Side-chain recognition between a minibinder and urease accessory protein UreE

The target was UreE from Rhodocyclales, an accessory protein of a family that helps deliver nickel to urease. Its binding site lay across several strands and adjoining loops, where exposed nonpolar side chains bordered a positively charged patch.

Target sequence: MLILNRRSDRPASDSVSLDYDERKRSRLKVTLASGQDAGIFLERGEHLHGGDKLAAEDESAVVEIHAAPEALIEAVATSPLLFARAAYHLGNRHVAVQIVAEPGGGRLRFQADHVLAEMVRGLGCAVSETTAPFEPESGAYSGQHHHAGGPNAPHDPGHGPHRAVPKIHQFRSH

Starting binder, a helical design of 77 residues: GESRILDILFEVLDDIDDEDERRFYFNAERYLRTGEADEGLPFLRPLKSFSEEERRLFFRDAYEIAEEYERRRRARQ

Predicted starting complex, target first:
């Protein structure tokens, strides 16, 4: 099995199409377009976006990530206040949202959920279903430890060169 | 089959933190060498329903991933 554990800027020789839930995983088994099996090993908290390229350490293969189309709800807001309210209520529920500002308001896309669709419709948004790549807003501290529990957990132990790092956890080094 | 075992392995690895991943790989190496794993580890609980053959394949695959990463890391140093 091919192990993909680093980012690369070299031309891709293979590809894989992944939806958002797959692209946010740090450990993922995939089947490449060529039919070859591969394992993705990224630093925890890293997300993949369409167009990103991953390689084995020796660059024996370079794999381009494609953002697979997936079922989304699109909420259209026709005023700045409605747009802000819809984004606030989705964010308050920890919903990953793709935000597109437009004159007079904007569009919010999120993974299909009929309860959320009814919520934003009730706020006053026009709601439709669409199939498209999903690239939602990242958190304010993307790539940080905010996903680990507790106030004292994530900034310290897992990141610096100061710790004994397990042989397997360091897929990218400085 | 083997593909299903790999899928479960990657689900386990994705669900744990870096410290538990280190413990997981240490236990995989120990299991293949001695036949013993630390049965108290919470992240090994999903293996409870595995046959002995499935458990062996799971730890073999975990160990191969561990060896591949360490070999590549050392070659880079």
């Amino acid at each position: 099995m091919l192990i993909l554990n680093r980012r690369s800027d070299r031309p891709a020789s293979d590809s894989v199409s992944l939806d958002y839930d797959e692209r946010k995983r740090s450990r993922l088994k995939v089947t490449l377009a060529s039919g070859q099996d591969a394992g993705i090993f990224l630093e925890r908290g890293e997300h993949l976006h369409g167009g990103d390229k991953l390689a084995a350490e020796d660059e024996s293969a370079v794999v381009e990530i494609h953002a697979a189309p997936e079922a989304l709800i699109e909420a259209v807001a026709t005023s700045p206040l409605l747009f802000a309210r819809a984004a606030y209520h989705l964010g308050n529920r920890h919903v990953a949202v793709q935000i597109v500002a437009e004159p007079g308001g904007g569009r919010l896309r999120f993974q299909a959920d009929h309860v959320l669709a009814e919520m934003v419709r009730g706020l006053g948004c026009a709601v439709s279903e669409t199939t498209a790549p999903f690239e939602p807003e990242s958190g304010a501290y993307s790539g940080q430890h905010h996903h680990a529990g507790g106030p004292n957990a994530p900034h310290d132990p897992g990141h610096g060169p100061h710790r004994a790092v397990p042989k397997i956890h360091q897929f990218r080094s400085h | 089959g083997e593909s299903r075992i790999l899928d479960i392995l990657f689900e386990v690895l994705d669900d744990i933190d870096d410290e538990d991943e280190r413990r997981f790989y240490f236990n995989a190496e120990r299991y293949l060498r001695t036949g013993e794993a630390d049965e108290g580890l919470p992240f090994l609980r999903p293996l409870k329903s595995f046959s002995e053959e499935e458990r062996r394949l799971f730890f073999r695959d975990a160990y191969e991933i561990a060896e591949e990463y360490e070999r590549r890391r050392r070659a880079r140093q």

At the outset, the binder's first helix laid Phe10 across target Met1, Arg27, Leu28, Lys29, Gly39 and Phe41. Acidic residues of its first two helices paired with target Arg25, Arg27, Lys29 and Arg44, while its fourth helix covered target Met1, Ile3 and Phe41. All structures were computer models, and every outcome was predicted from them rather than measured. Substitutions always refer to the binder.

1. D17N, E21D, I65D and R76M were made in the starting design. Glu21 had formed salt bridges with target Arg27 and Arg44, and Ile65 had rested on target Met1 and Phe41. Asp17 and Arg76 had only grazed target Arg44 and Arg6, respectively. The set was predicted to be very harmful, and no reliable bound arrangement emerged. Placing a carboxylate against nonpolar groups was probably costly, and the shorter Asp21 may have struggled to reach both arginines.

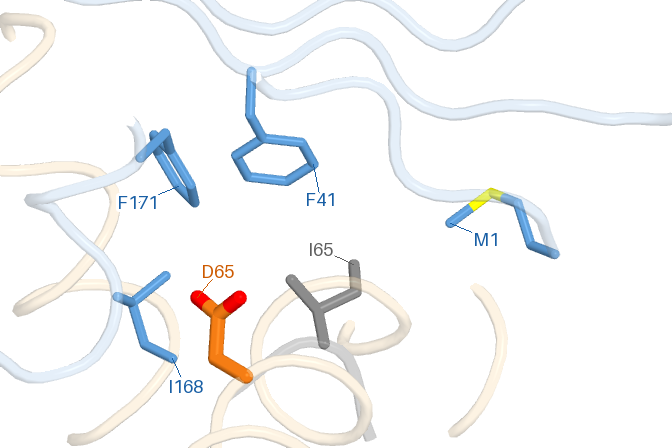
I65D is overlaid on the earlier pose near target Met1 and Phe41, with the old side chain gray, the new one orange and target residues blue. Only one of the repeated predictions is pictured each time, with dashes for its possible hydrogen bonds; a bond that most other predictions lack is treated as absent in the text.

2. D14N came with F43Y, A66G and R73Y. Of the replaced residues, only Asp14 had made steady contact, pairing with target Arg25 and hydrogen bonding to the backbone of target Ser26 and Arg27. A large predicted loss followed, leaving the binder's placement uncertain. Removing a charge beside the basic patch may have contributed, as may glycine's tendency to destabilize a helix.

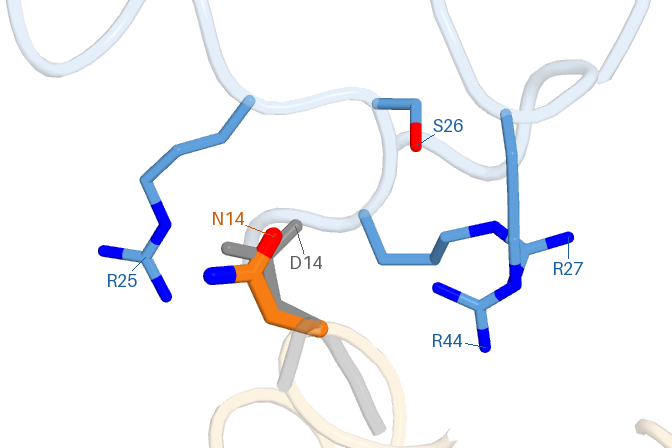
D14N is shown with target Arg25, Ser26, Arg27 and Arg44.

3. I65W and E68K altered the fourth helix, where Ile65 had touched target Met1 and Phe41, and Glu68 target Ile3. The modelled interaction became much weaker, with no dependable pose. Tryptophan may have been too bulky for position 65, although the charge reversal could also have been responsible.

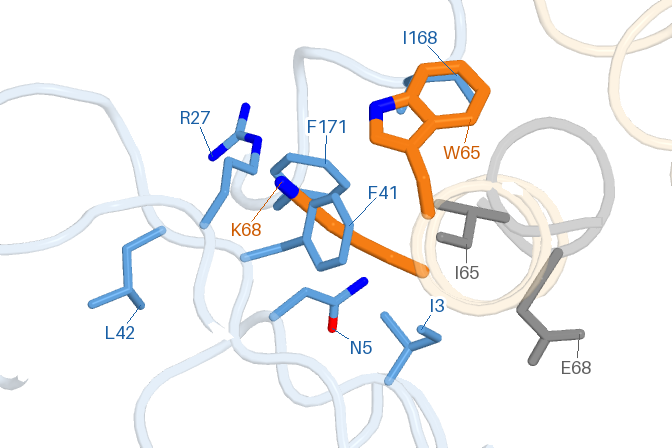
I65W and E68K are overlaid on the earlier pose near target Ile3, Asn5 and Phe41.

4. A66H and R73K replaced two fourth-helix residues that had no lasting contact with the target. The pair was expected to reduce affinity sharply, and the binder could not be placed with confidence. The contacts did not explain this result.

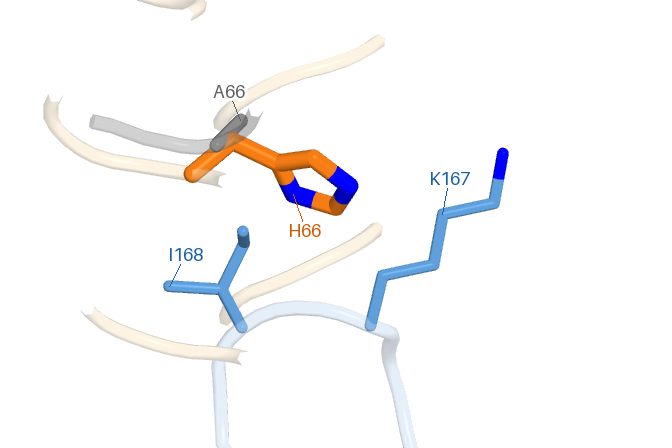
A66H is overlaid on the earlier pose beside target Lys167 and Ile168.

5. D14E, I16L, P46V and Y69A were also made in the starting design. Asp14 had engaged target Arg25, Ser26 and Arg27, and the backbone of Ile16 had bonded to target Arg44. Tyr69 had brushed target Asn5, while Pro46 had no steady partner. The set was predicted to be helpful and became the best design so far. In a shifted pose, Glu14 kept the hydrogen bonds to the target backbone, lost the salt bridge and gained a backbone hydrogen bond with target Arg44. Leu16 preserved its predecessor's bond, Ala69 grazed target Ile168, and Val46 remained unengaged. Glutamate's longer reach may have let the helix settle better, but no substitution was tested alone.

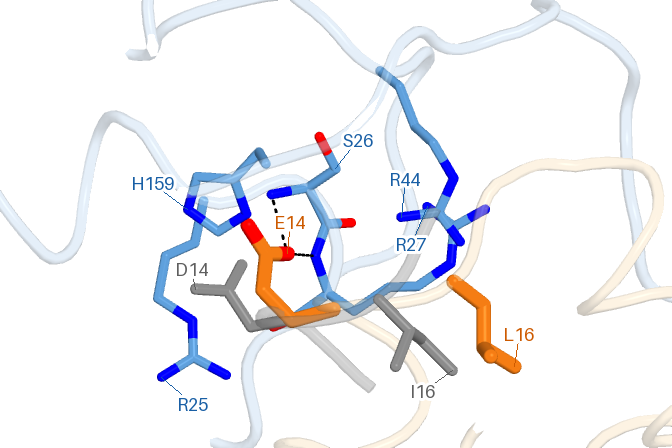
D14E and I16L are shown with target Arg25, Ser26, Arg27 and Arg44.

6. E11D and E68I replaced glutamates that had, respectively, paired with target Arg25 and lightly touched target Met1 and Ile3. The modelled interaction grew stronger, and both were carried forward. Asp11 kept the salt bridge, and Ile68 packed against target Ile3, plausibly a better match for that nonpolar side chain. The binder shifted, adding contacts with target Asp37, Lys29 and Met1, while its Phe10 left target Met1 and Phe41, and its Leu13 also left Phe41.

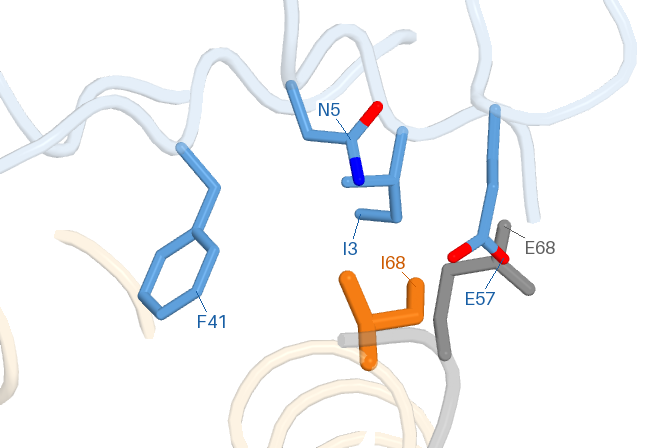
E68I is shown near target Ile3, Asn5 and Phe41, with the old binder overlaid on the new pose.

7. E21K and E64G removed the acid bridging target Arg27 and Arg44 and another lying against target Met1. The predicted loss was large, and no credible complex formed in the model. Lysine was probably repelled by the two arginines, and glycine may have loosened the fourth helix.

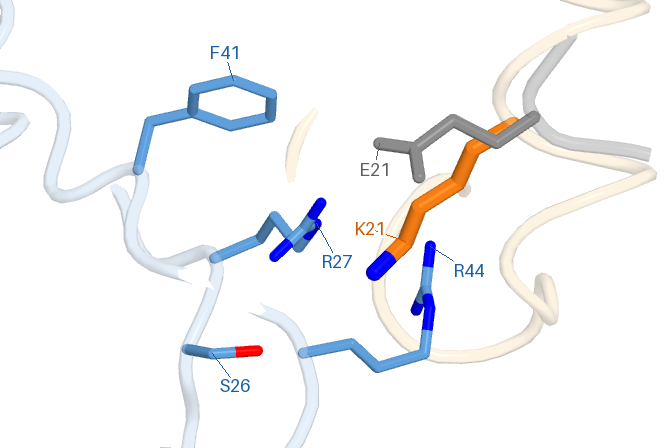
E21K is overlaid on the earlier pose near target Arg27 and Arg44.

8. F10Y, D11E, E14G and R60E were combined. Phe10 had covered target Arg27, Leu28, Lys29 and Gly39, Asp11 had paired with target Arg25, and Glu14 had bonded to the neighbouring target backbone. Arg60 had no steady contact. Predicted affinity fell steeply, and the pose was unresolved. Glycine could not supply side-chain contacts at position 14, and tyrosine's hydroxyl may have fitted poorly against the strands.

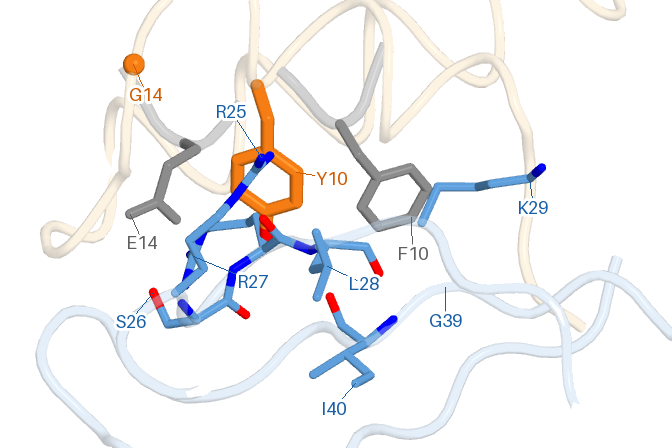
F10Y and E14G are overlaid on the earlier pose near target Arg25 to Lys29 and Gly39.

9. D11E and E14D restored the starting residues beside target Arg25, accompanied by R60E, outside the interface, and R72M. Arg72 had contacted target Phe41 and formed a salt bridge with target Glu43. The combination was predicted to be harmful and was dropped. Both restored acids paired with target Arg25, and Met72 lay on target Asn5 and Phe41. However, Asp14 lacked the bond to the backbone of target Arg27, and binder Phe10 lost its backbone bond to target Arg25, suggesting a less well seated first helix.

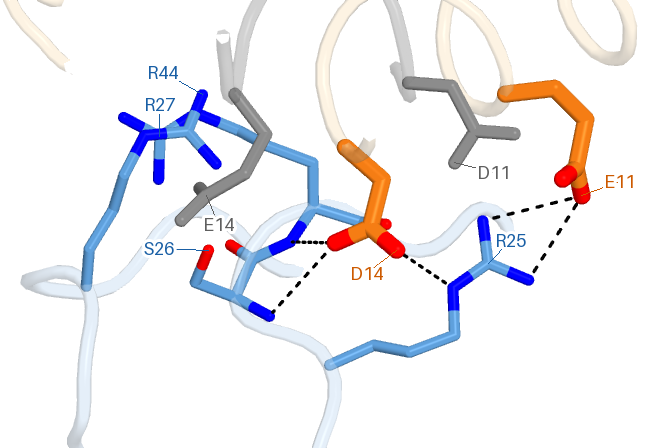
E14D and D11E are shown with target Arg25, Ser26 and Arg27.

10. S3N, E21W, Y25L and R76K were introduced together. Ser3 had hydrogen bonded to target Lys29 and Asp37, Glu21 had bridged target Arg27 and Arg44, Tyr25 had skimmed target Phe41, and Arg76 had paired with target Glu43. The modelled interaction weakened greatly. Lys76 kept its salt bridge, but Asn3 scarcely reached its partners, and Trp21 and Leu25 had none. As the pose moved, binder Asp7 and Asp18 lost their salt bridges too. The loss of so much charge pairing was a likely cause.

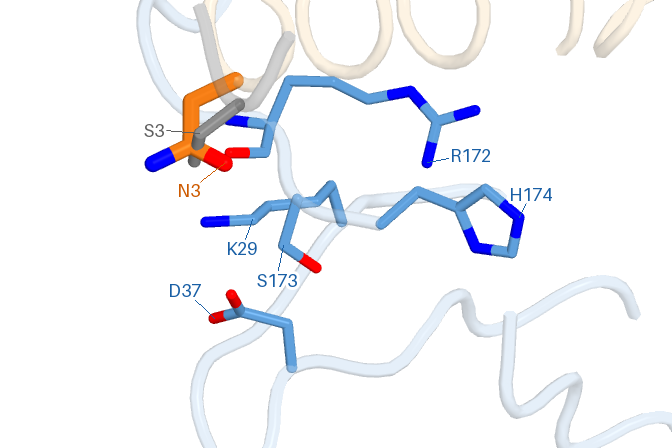
S3N is shown near target Lys29 and Asp37, with the old binder overlaid on the new pose.

11. D7V and F10W changed the first helix, where Asp7 had paired with target Lys29 and Phe10 had lain over target Arg27 to Lys29 and Gly39. The pair was predicted to be strongly harmful and gave no trustworthy pose. The indole may have overfilled the space above target Gly39, while valine gave up a salt bridge and suits helices poorly.

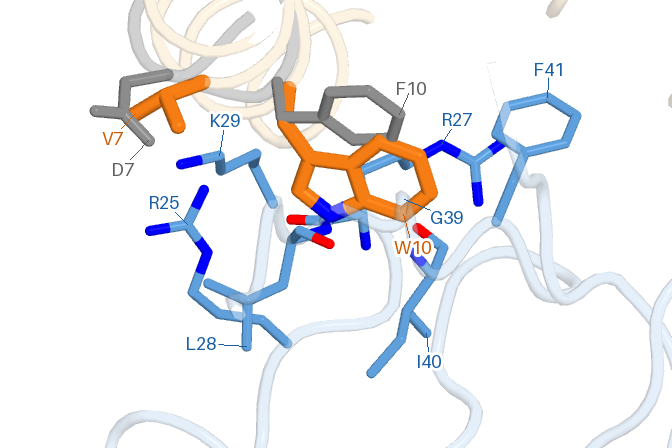
F10W and D7V are overlaid on the earlier pose near target Arg27, Lys29 and Gly39.

12. D18E, N27E, I65L and R72M spanned the second and fourth helices. Asp18 had paired with target Arg44, Ile65 had touched target Met1 and Phe41, and Arg72 had engaged target Phe41 and Glu43. Asn27 had no regular partner. The set was expected to enhance affinity and became the best design so far. Leu65 now reached target Ile3 as well, Met72 lay against target Asn5, Phe41 and Leu42, and binder Ile68 gained contact with target Phe41. Glu18 only grazed target Arg44, and Glu27 stayed free. Broader nonpolar packing probably outweighed the lost salt bridges, though R72M had also appeared in a predicted loss in trial 9.

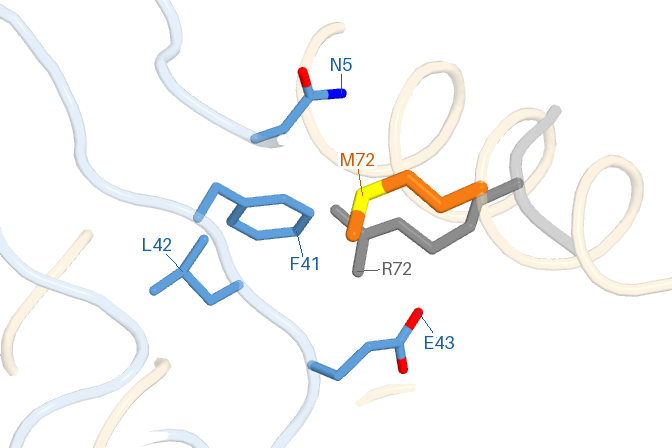
R72M is shown near target Asn5, Phe41, Leu42 and Glu43, with the old binder overlaid on the new pose.

13. D7E, D11Q, E64V and I68T followed. Asp7 and Asp11 had paired with target Lys29 and Arg25, Glu64 had touched target Met1, and Ile68 had covered target Ile3 and Phe41. The result was a predicted loss. Val64 stayed on target Met1, and Thr68 exchanged target Ile3 for Asn5. Both salt bridges vanished in a shifted pose, along with hydrogen bonds made by binder Leu13 and Glu14, so weaker polar anchoring was a plausible explanation.

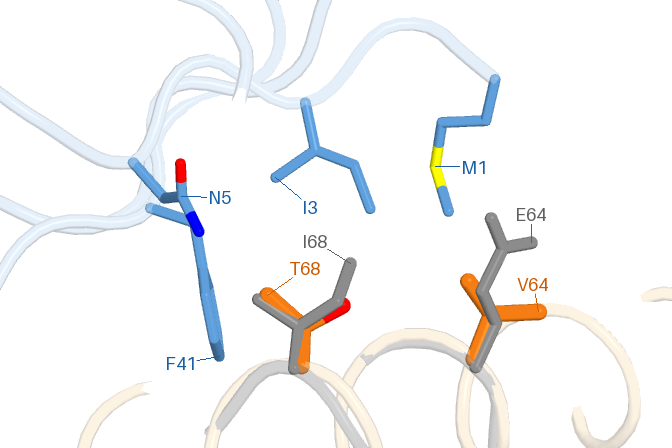
I68T and E64V are shown near target Met1, Ile3, Asn5 and Phe41, with the old binder overlaid on the new pose.

14. D20Q and I68Y replaced an aspartate without steady contacts and the isoleucine on target Ile3 and Phe41. They were predicted to be harmless but offered no clear gain and were not kept. Tyr68 retained both contacts and extended to target Asn5 and Glu57, suggesting that the position had room for a ring without needing one.

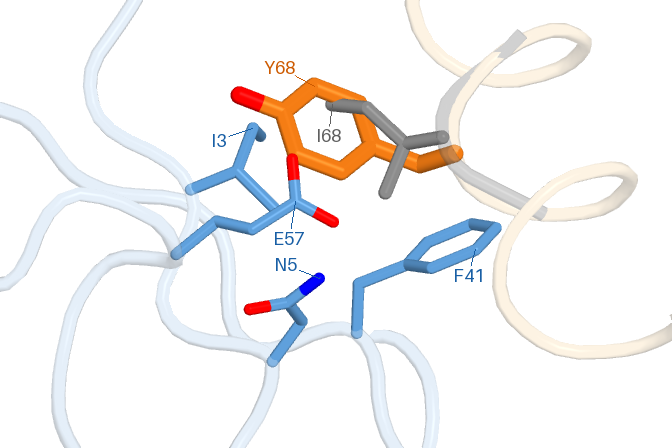
I68Y is shown with target Ile3, Asn5, Phe41 and Glu57.

15. E18D and D61Y altered residues that had, respectively, brushed target Arg44 and leaned on target Met1. Predicted affinity hardly changed, and neither was adopted. Asp18 recovered its salt bridge and Tyr61 stayed on target Met1, while binder Ser3 lost its bond to target Asp37. As in trial 12, the salt bridge from position 18 appeared dispensable.

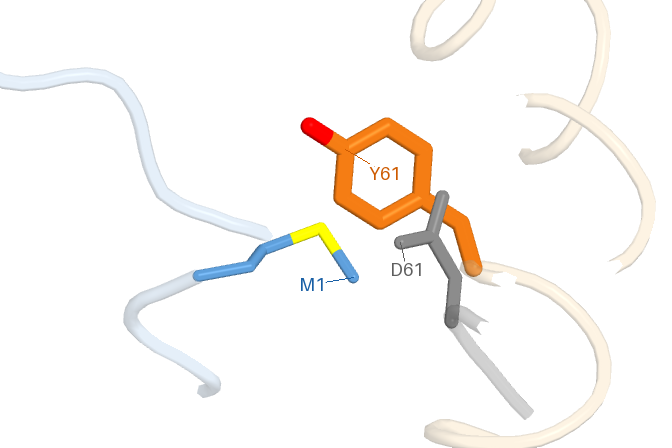
D61Y is shown beside target Met1.

16. F10L and E14W replaced the ring over target Arg27 to Lys29 and Gly39 and the acid bonded to the backbone of target Ser26 and Arg27. The modelled interaction was about as strong as before, and the best design so far was retained. Leu10 covered the same residues, while Trp14 lay against target Arg25, Ser26, Arg27 and His162. The pose shifted, costing binder Asp7 its salt bridge and binder Leu13 its bond to target Arg44. New packing may have compensated for the lost polar contacts.

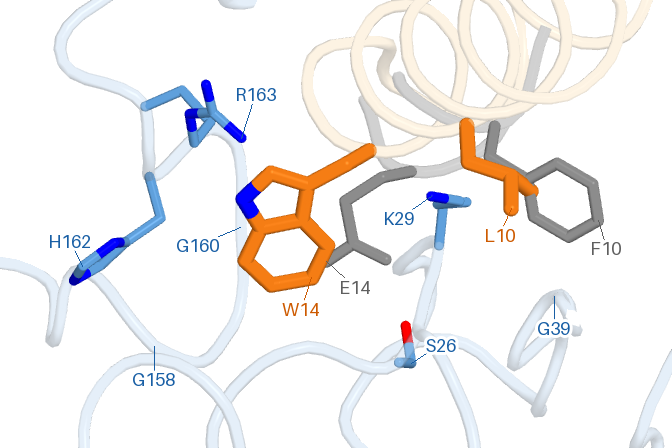
F10L and E14W are shown with target Ser26, Lys29, Gly39 and His162.

The best design overall came from trial 12 and represented a large predicted gain over the start. It carried E11D, D14E, I16L, D18E, N27E, P46V, I65L, E68I, Y69A and R72M.

Final sequence: GESRILDILFDVLEDLDEEDERRFYFEAERYLRTGEADEGLPFLRVLKSFSEEERRLFFRDAYELAEIAERMRRARQ

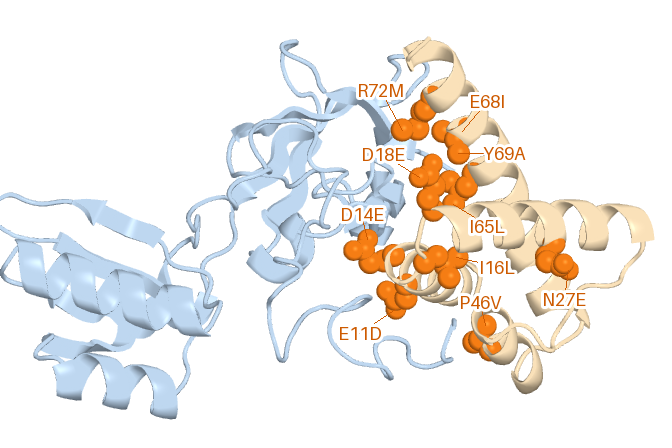
The final complex is shown with the target pale blue, the binder pale orange and the side chains that differ from the start as orange spheres.

The predictions favored a binder with acids facing the target's basic patch and nonpolar side chains on its exposed strands, although grouped substitutions left each individual preference an inference. On the polar side, they favored Asp7 against target Lys29, Asp11 against target Arg25, and Glu21 between target Arg27 and Arg44. Position 14 suited a side chain long enough to engage target Arg25 to Arg27, either glutamate or, alongside Leu10, tryptophan. For packing, they favored phenylalanine at position 10 over target Gly39, with Leu65, isoleucine or tyrosine at 68, and Met72 across target Met1, Ile3, Asn5 and Phe41. They disfavored designs that replaced Glu21, removed the acid at 7 or 11, enlarged Phe10, put aspartate or tryptophan at 65, or introduced glycine into the contacting helices.